# Fitting an antibody Fv to an acidic patch on a Knr4/Smi1-like protein

The chemical problem at this site is how to cover a surface crowded with aspartates and glutamates. Carboxylates are well hydrated, so burying them costs energy unless the binder supplies replacement partners, and here they are interspersed with aromatic and aliphatic side chains. The target is a Knr4/Smi1-like domain-containing protein from Bacillales. All complexes here are computer models, and the binding outcomes are predicted from them rather than measured.

Target sequence: MAEIFGSHKNLSLEQIEKFEIEYNVKLTKLYKIFLLKWNGGKVAPNLFTISGEQGRSVLNVFYGIGDMYDNLADFIDIMDERLPAGFIPIGDDPAGNAICLGTKEPYYEKIYFWDHEQEPENSDDMSNMYFLANNIEEFLNSLYGEDEQNNS

Starting Fv: VH: EVQLLESGGGLVQPGGSLRLSCAASGFTFSDFAMSWVRQAPGKGLEWVSAINDDGGSTYYADSVKGRFTISRDNSKNTLYLQMNSLRAEDTAVYYCVKDLLRKLRFNILAIDSWGRGTTVTVSS VL: QSVLTQPPSVSEAPGQRVTIACSGSSSIIGRAPRSWYQQLPGKAPTLLIYYSKRRASGVSDRFSGSKSGTSASLAISGLQSEDEADYYCAAGNSFTNSLVFGGGTKVTVL

Numbering runs sequentially along each chain, not by an antibody scheme. Binder residues are labelled heavy-chain or light-chain.

In the starting model, heavy-chain R105 forms salt bridges with target D70 and D92. Light-chain R54 pairs with target D74 and D77 on a helix, while light-chain R31 reaches the loop around target E119. Heavy-chain I108 and light-chain P33 and Y51 gather around target I78.

## Heavy-chain A110L

A110L yields a binder predicted to grip the target about as firmly as the starting design.

Neither alanine nor leucine at this CDR-H3 position makes a lasting contact with the target. Elsewhere, heavy-chain F106 now rests against target D92, and light-chain Y51 against target D77, but these additions bring no clear benefit. The change is not kept.

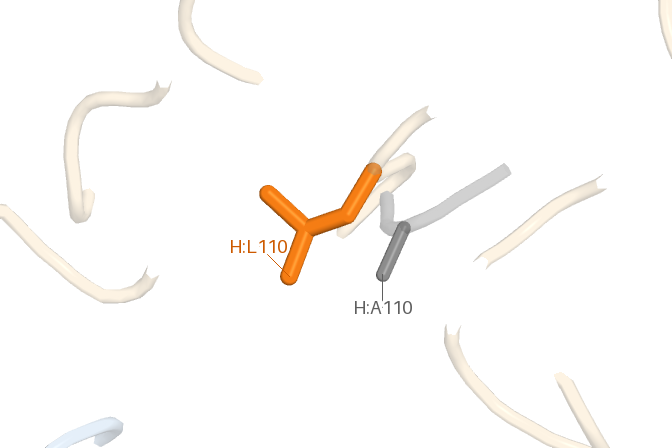
Heavy-chain A110L, with the old side chain in gray and the new one in orange; target residues, blue in these close-ups, are too distant to appear. These views use one predicted model apiece and draw its polar contacts as dashes; the text follows the consensus of the predictions, so the two can differ.

## Light-chain R31I

The R31I variant shows greatly reduced predicted binding compared with the starting design.

This CDR-L1 arginine forms a salt bridge with target E119, hydrogen bonds to the backbone of target P120 and E121, and lies against target S123. Isoleucine offers neither charge nor side-chain hydrogen bond donors, which probably leaves that loop without a partner. The variant has no reliable modelled pose, so its own contacts cannot be described. Arginine stays.

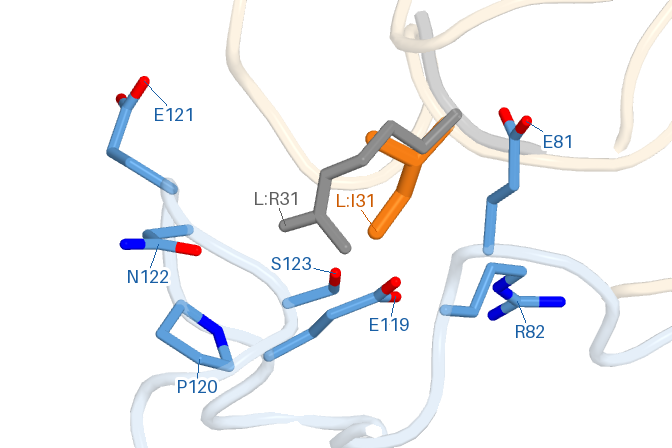
Light-chain R31I, overlaid on the earlier design's pose, beside target E81, R82 and the E119 to S123 loop.

## Light-chain G92S

Introducing G92S into the binder raises its predicted affinity for the target.

Position 92 lies in CDR-L3 and has no persistent target contact as either glycine or serine. The new contacts appear elsewhere: light-chain F95 meets target E119, and heavy-chain F106 meets target D92. Serine allows fewer backbone conformations than glycine, so it may steady the loop that presents light-chain F95, though that is an inference. This candidate becomes the best design so far.

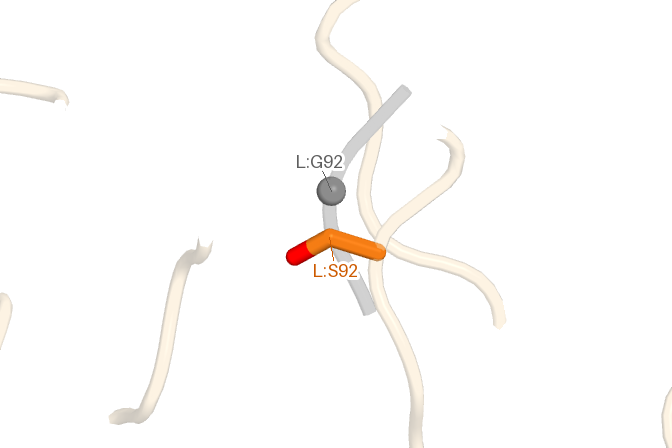
Light-chain G92S, with no target residue near enough to draw.

## Heavy-chain A110L with light-chain S92 in place

Consider A110L again, now added to the G92S design. Relative to that design, predicted affinity is lowered.

The leucine still finds no regular partner on the target. Light-chain Y51 again picks up target D77, but heavy-chain F106 loses its contact with target N97. The extra bulk may nudge CDR-H3, at a cost that depends on the surrounding sequence. A change that is neutral in one background need not be neutral in another. Alanine stays.

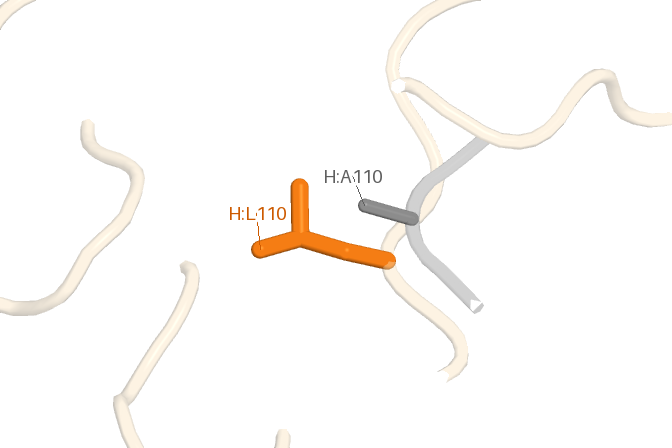
Heavy-chain A110L in the G92S design, with no target residue in drawing range.

## Heavy-chain F32L

F32L gives a binder expected to hold the target less firmly than the best design so far.

Neither residue at this CDR-H1 position engages the target consistently, yet CDR-H3 suffers. Heavy-chain F106 loses target D92 and N97, and heavy-chain N107 loses a hydrogen bond to target H116. A plausible reading is that the aromatic ring supports CDR-H3 in a way the smaller leucine cannot. Phenylalanine is retained.

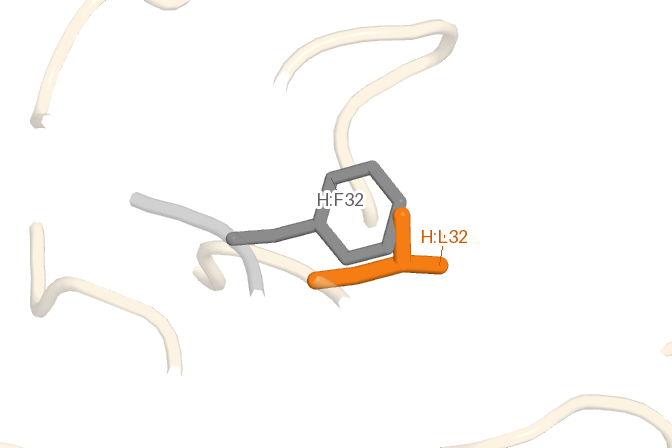
Heavy-chain F32L, with no target residue close enough to show.

## Heavy-chain R105S

The R105S variant is predicted to bind far more weakly than the best design so far.

In CDR-H3, arginine bridges target D70 and D92 while lying against target F75. Its long arm and broad, charged guanidinium suit a spot where carboxylates flank an aromatic ring. Serine is neutral and probably too short to span them, and no dependable pose emerges for this candidate. The change is dropped.

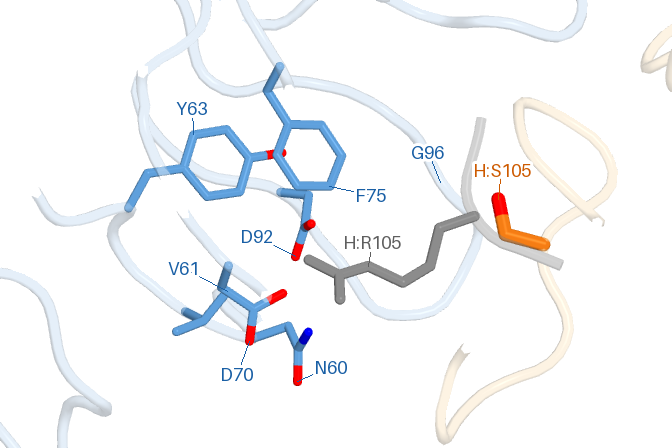
Heavy-chain R105S among target residues including N60, D70, F75 and D92.

## Light-chain Y51N

Putting Y51N into the binder sharply lowers its predicted affinity.

The CDR-L2 tyrosine lies across target D74 and I78, a turn apart on the helix. Asparagine remains polar but gives up the broad ring, which suggests that covering this helix face matters more than merely placing a polar group nearby. The variant's placement on the target is too uncertain to interpret. Tyrosine stays.

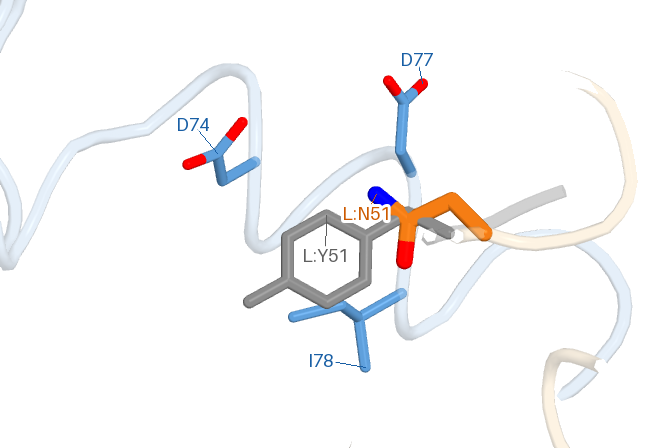
Light-chain Y51N next to target D74, D77 and I78.

## Light-chain A32H

Consider A32H. Relative to the best design so far, predicted affinity is raised.

Alanine at this CDR-L1 position makes no sustained target contact. Histidine reaches far enough to hydrogen bond with target R82 and E119, and also rests against R82. Imidazole can both donate and accept hydrogen bonds, which likely suits a spot between a basic and an acidic side chain.

The rest of the interface adjusts. Heavy-chain L101 gains target Y69 and light-chain I28 gains target P120, while heavy-chain R105 leaves target F75 and heavy-chain F106 leaves target M79 and D92. A32H is carried forward alongside G92S.

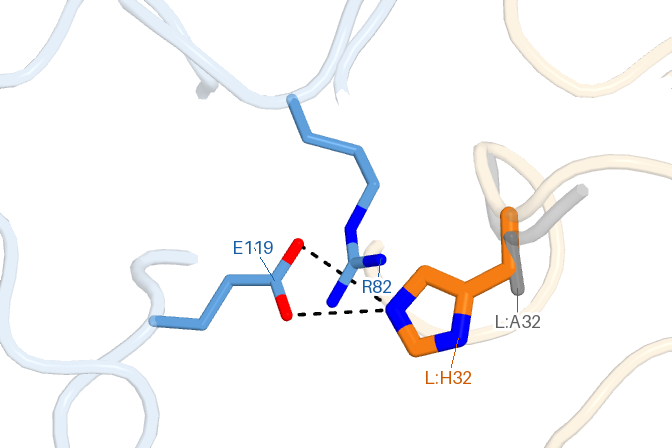
Light-chain A32H with target R82 and E119.

## Light-chain R31H

R31H yields a binder predicted to grip the target less firmly than the G92S/A32H design.

By this stage, the arginine hydrogen bonds to the backbone of target E81 as well as P120 and E121, and keeps its contacts with target E119 and S123. Histidine only grazes target D80, E81 and R82. It is shorter and mostly uncharged at neutral pH, so it apparently cannot tie the two target loops together. The side chain that helps at the neighbouring position is a poor substitute here, and it is not kept.

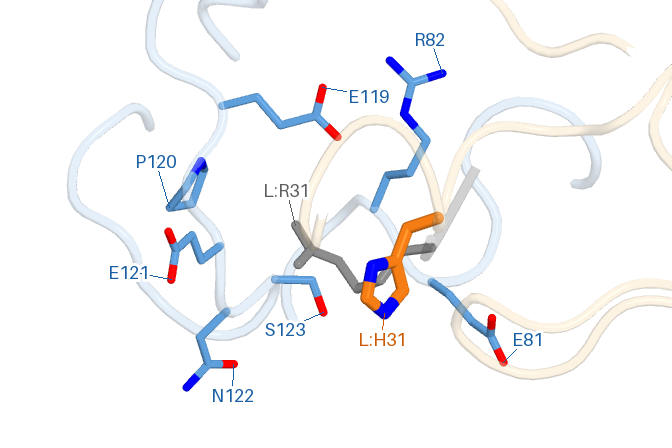
Light-chain R31H near target E81, R82 and the E119 to S123 loop.

## Light-chain R54L

The R54L variant shows much weaker predicted binding than the best design so far.

This CDR-L2 arginine forms salt bridges with target D74 and D77 and a hydrogen bond to the backbone of target A73. Leucine can do neither, and would put a nonpolar group beside the helix's carboxylates. That mismatch probably explains why the modelling settles on no trustworthy pose. Arginine is retained.

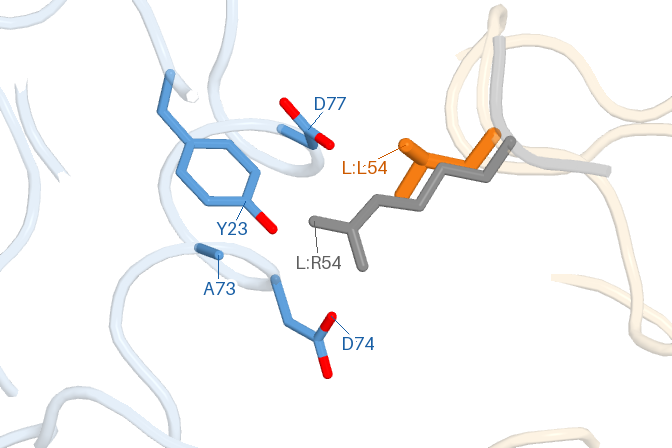
Light-chain R54L, superimposed on the earlier design's pose, with target Y23, A73, D74 and D77.

## Light-chain R31A

Introducing R31A causes a large drop in predicted affinity from the best design so far.

Alanine removes the salt bridge to target E119 and the hydrogen bonding to both target loops, and no convincing pose results. Because alanine is small, the trouble at this position is unlikely to be just a clash. Together with isoleucine and histidine, it points to a need for arginine's reach, charge and donors. The change is dropped.

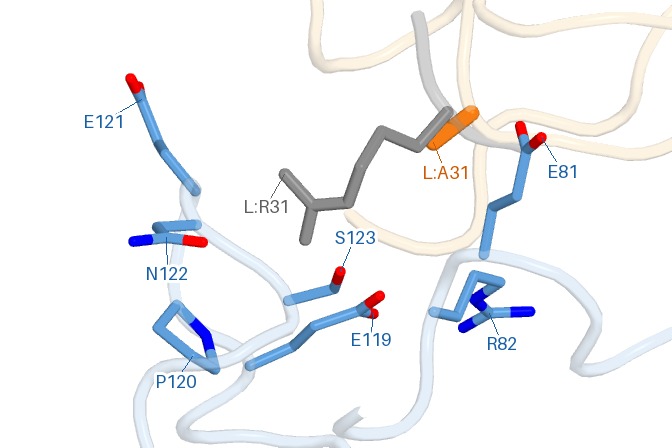
Light-chain R31A facing target E81, R82 and the E119 to S123 loop.

## Heavy-chain L101F

Consider L101F. Compared with the best design so far, predicted affinity is neither clearly raised nor lowered.

Leucine at this CDR-H3 position touches target Y69, whereas phenylalanine sits against target F75 and I78. One hydrophobic contact patch seems to be traded for another of similar value. Leucine stays.

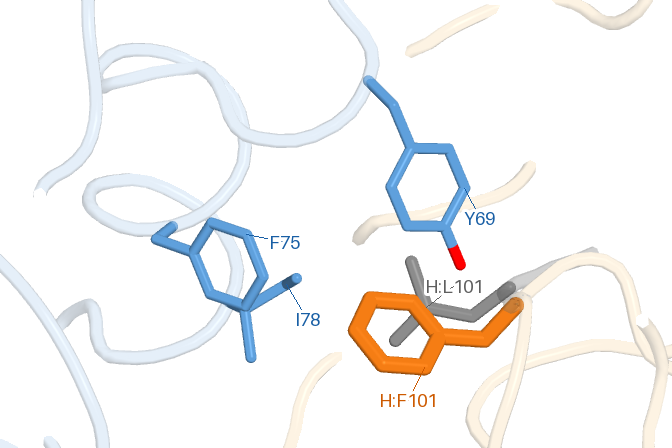
Heavy-chain L101F with target Y69, F75 and I78.

## Light-chain P33I

P33I produces a binder expected to hold the target far less firmly than the best design so far.

The CDR-L1 proline sits against target I78. Isoleucine, although larger and hydrophobic, keeps no stable contact with the target. Proline also restricts the backbone, so it may help position light-chain R31 and H32, which would account for so large a loss. Proline is retained.

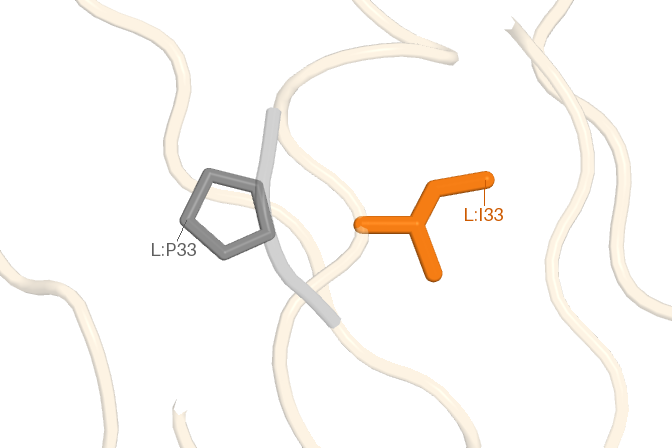
Light-chain P33I, with the old binder overlaid on the new pose and no target residue near enough to draw.

## Heavy-chain K103G

The K103G variant shows improved predicted binding over the best design so far.

Neither lysine nor glycine at this CDR-H3 position contacts the target steadily. Heavy-chain L101 loses its contact with target Y69, and heavy-chain R102 loses a backbone hydrogen bond to the same residue, so the contacts do not explain the gain. Glycine might let the loop adopt a less strained shape. The change is kept.

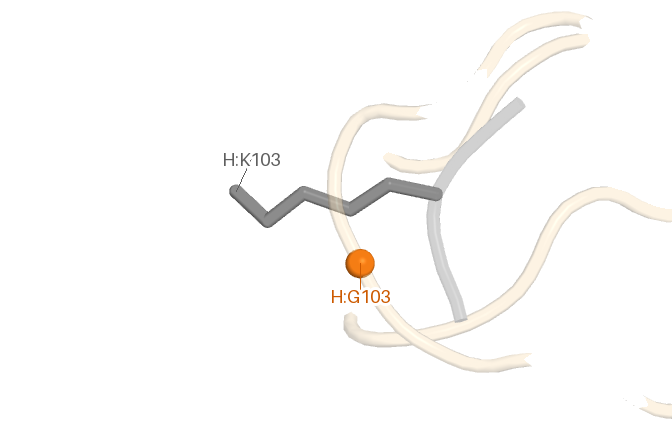
Heavy-chain K103G, with the old binder overlaid on the new pose and no target residue within drawing range.

## What this target wants from a binder

The best design overall combines light-chain G92S/A32H with heavy-chain K103G. It is predicted to bind far better than the start, with a confidently modelled interface.

Final Fv: VH: EVQLLESGGGLVQPGGSLRLSCAASGFTFSDFAMSWVRQAPGKGLEWVSAINDDGGSTYYADSVKGRFTISRDNSKNTLYLQMNSLRAEDTAVYYCVKDLLRGLRFNILAIDSWGRGTTVTVSS VL: QSVLTQPPSVSEAPGQRVTIACSGSSSIIGRHPRSWYQQLPGKAPTLLIYYSKRRASGVSDRFSGSKSGTSASLAISGLQSEDEADYYCAASNSFTNSLVFGGGTKVTVL

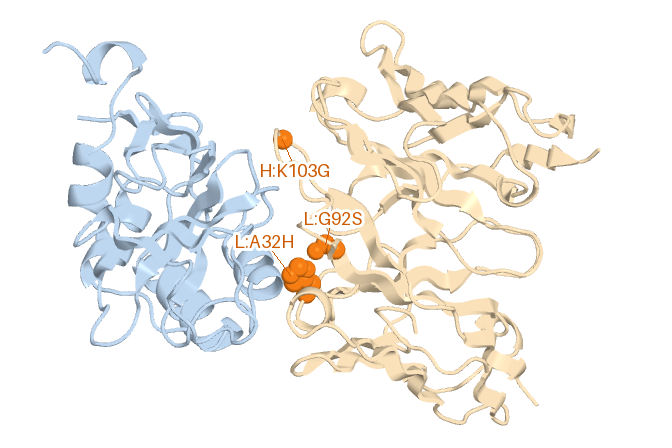
The whole final complex, with the target pale blue, the binder pale orange and the side chains that differ from the start as orange spheres.

The predictions favor arginine where it can engage several target groups at once: heavy-chain R105 at target D70 and D92, light-chain R54 at target A73, D74 and D77, and light-chain R31 at target E119 and the nearby backbone. Light-chain K53 and K67 also pair with target D77 and E81 in the final model, though neither is tested by a change. Between target R82 and E119, histidine at light-chain 32 is preferred to alanine.

Around target I78, the models favor the rings of light-chain Y51 and P33, while heavy-chain 101 accepts either leucine or phenylalanine. Away from direct contact, they favor serine at light-chain 92, glycine at heavy-chain 103 and phenylalanine at heavy-chain 32, probably through effects on loop shape.

The changes to avoid, by these predictions, are shortening or neutralizing the anchoring arginines, removing the rings beside target I78, and adding bulk at heavy-chain 110. Positive charge appears valuable where it has specific partners, since heavy-chain K103, which has none, is better replaced by glycine even against this acidic surface.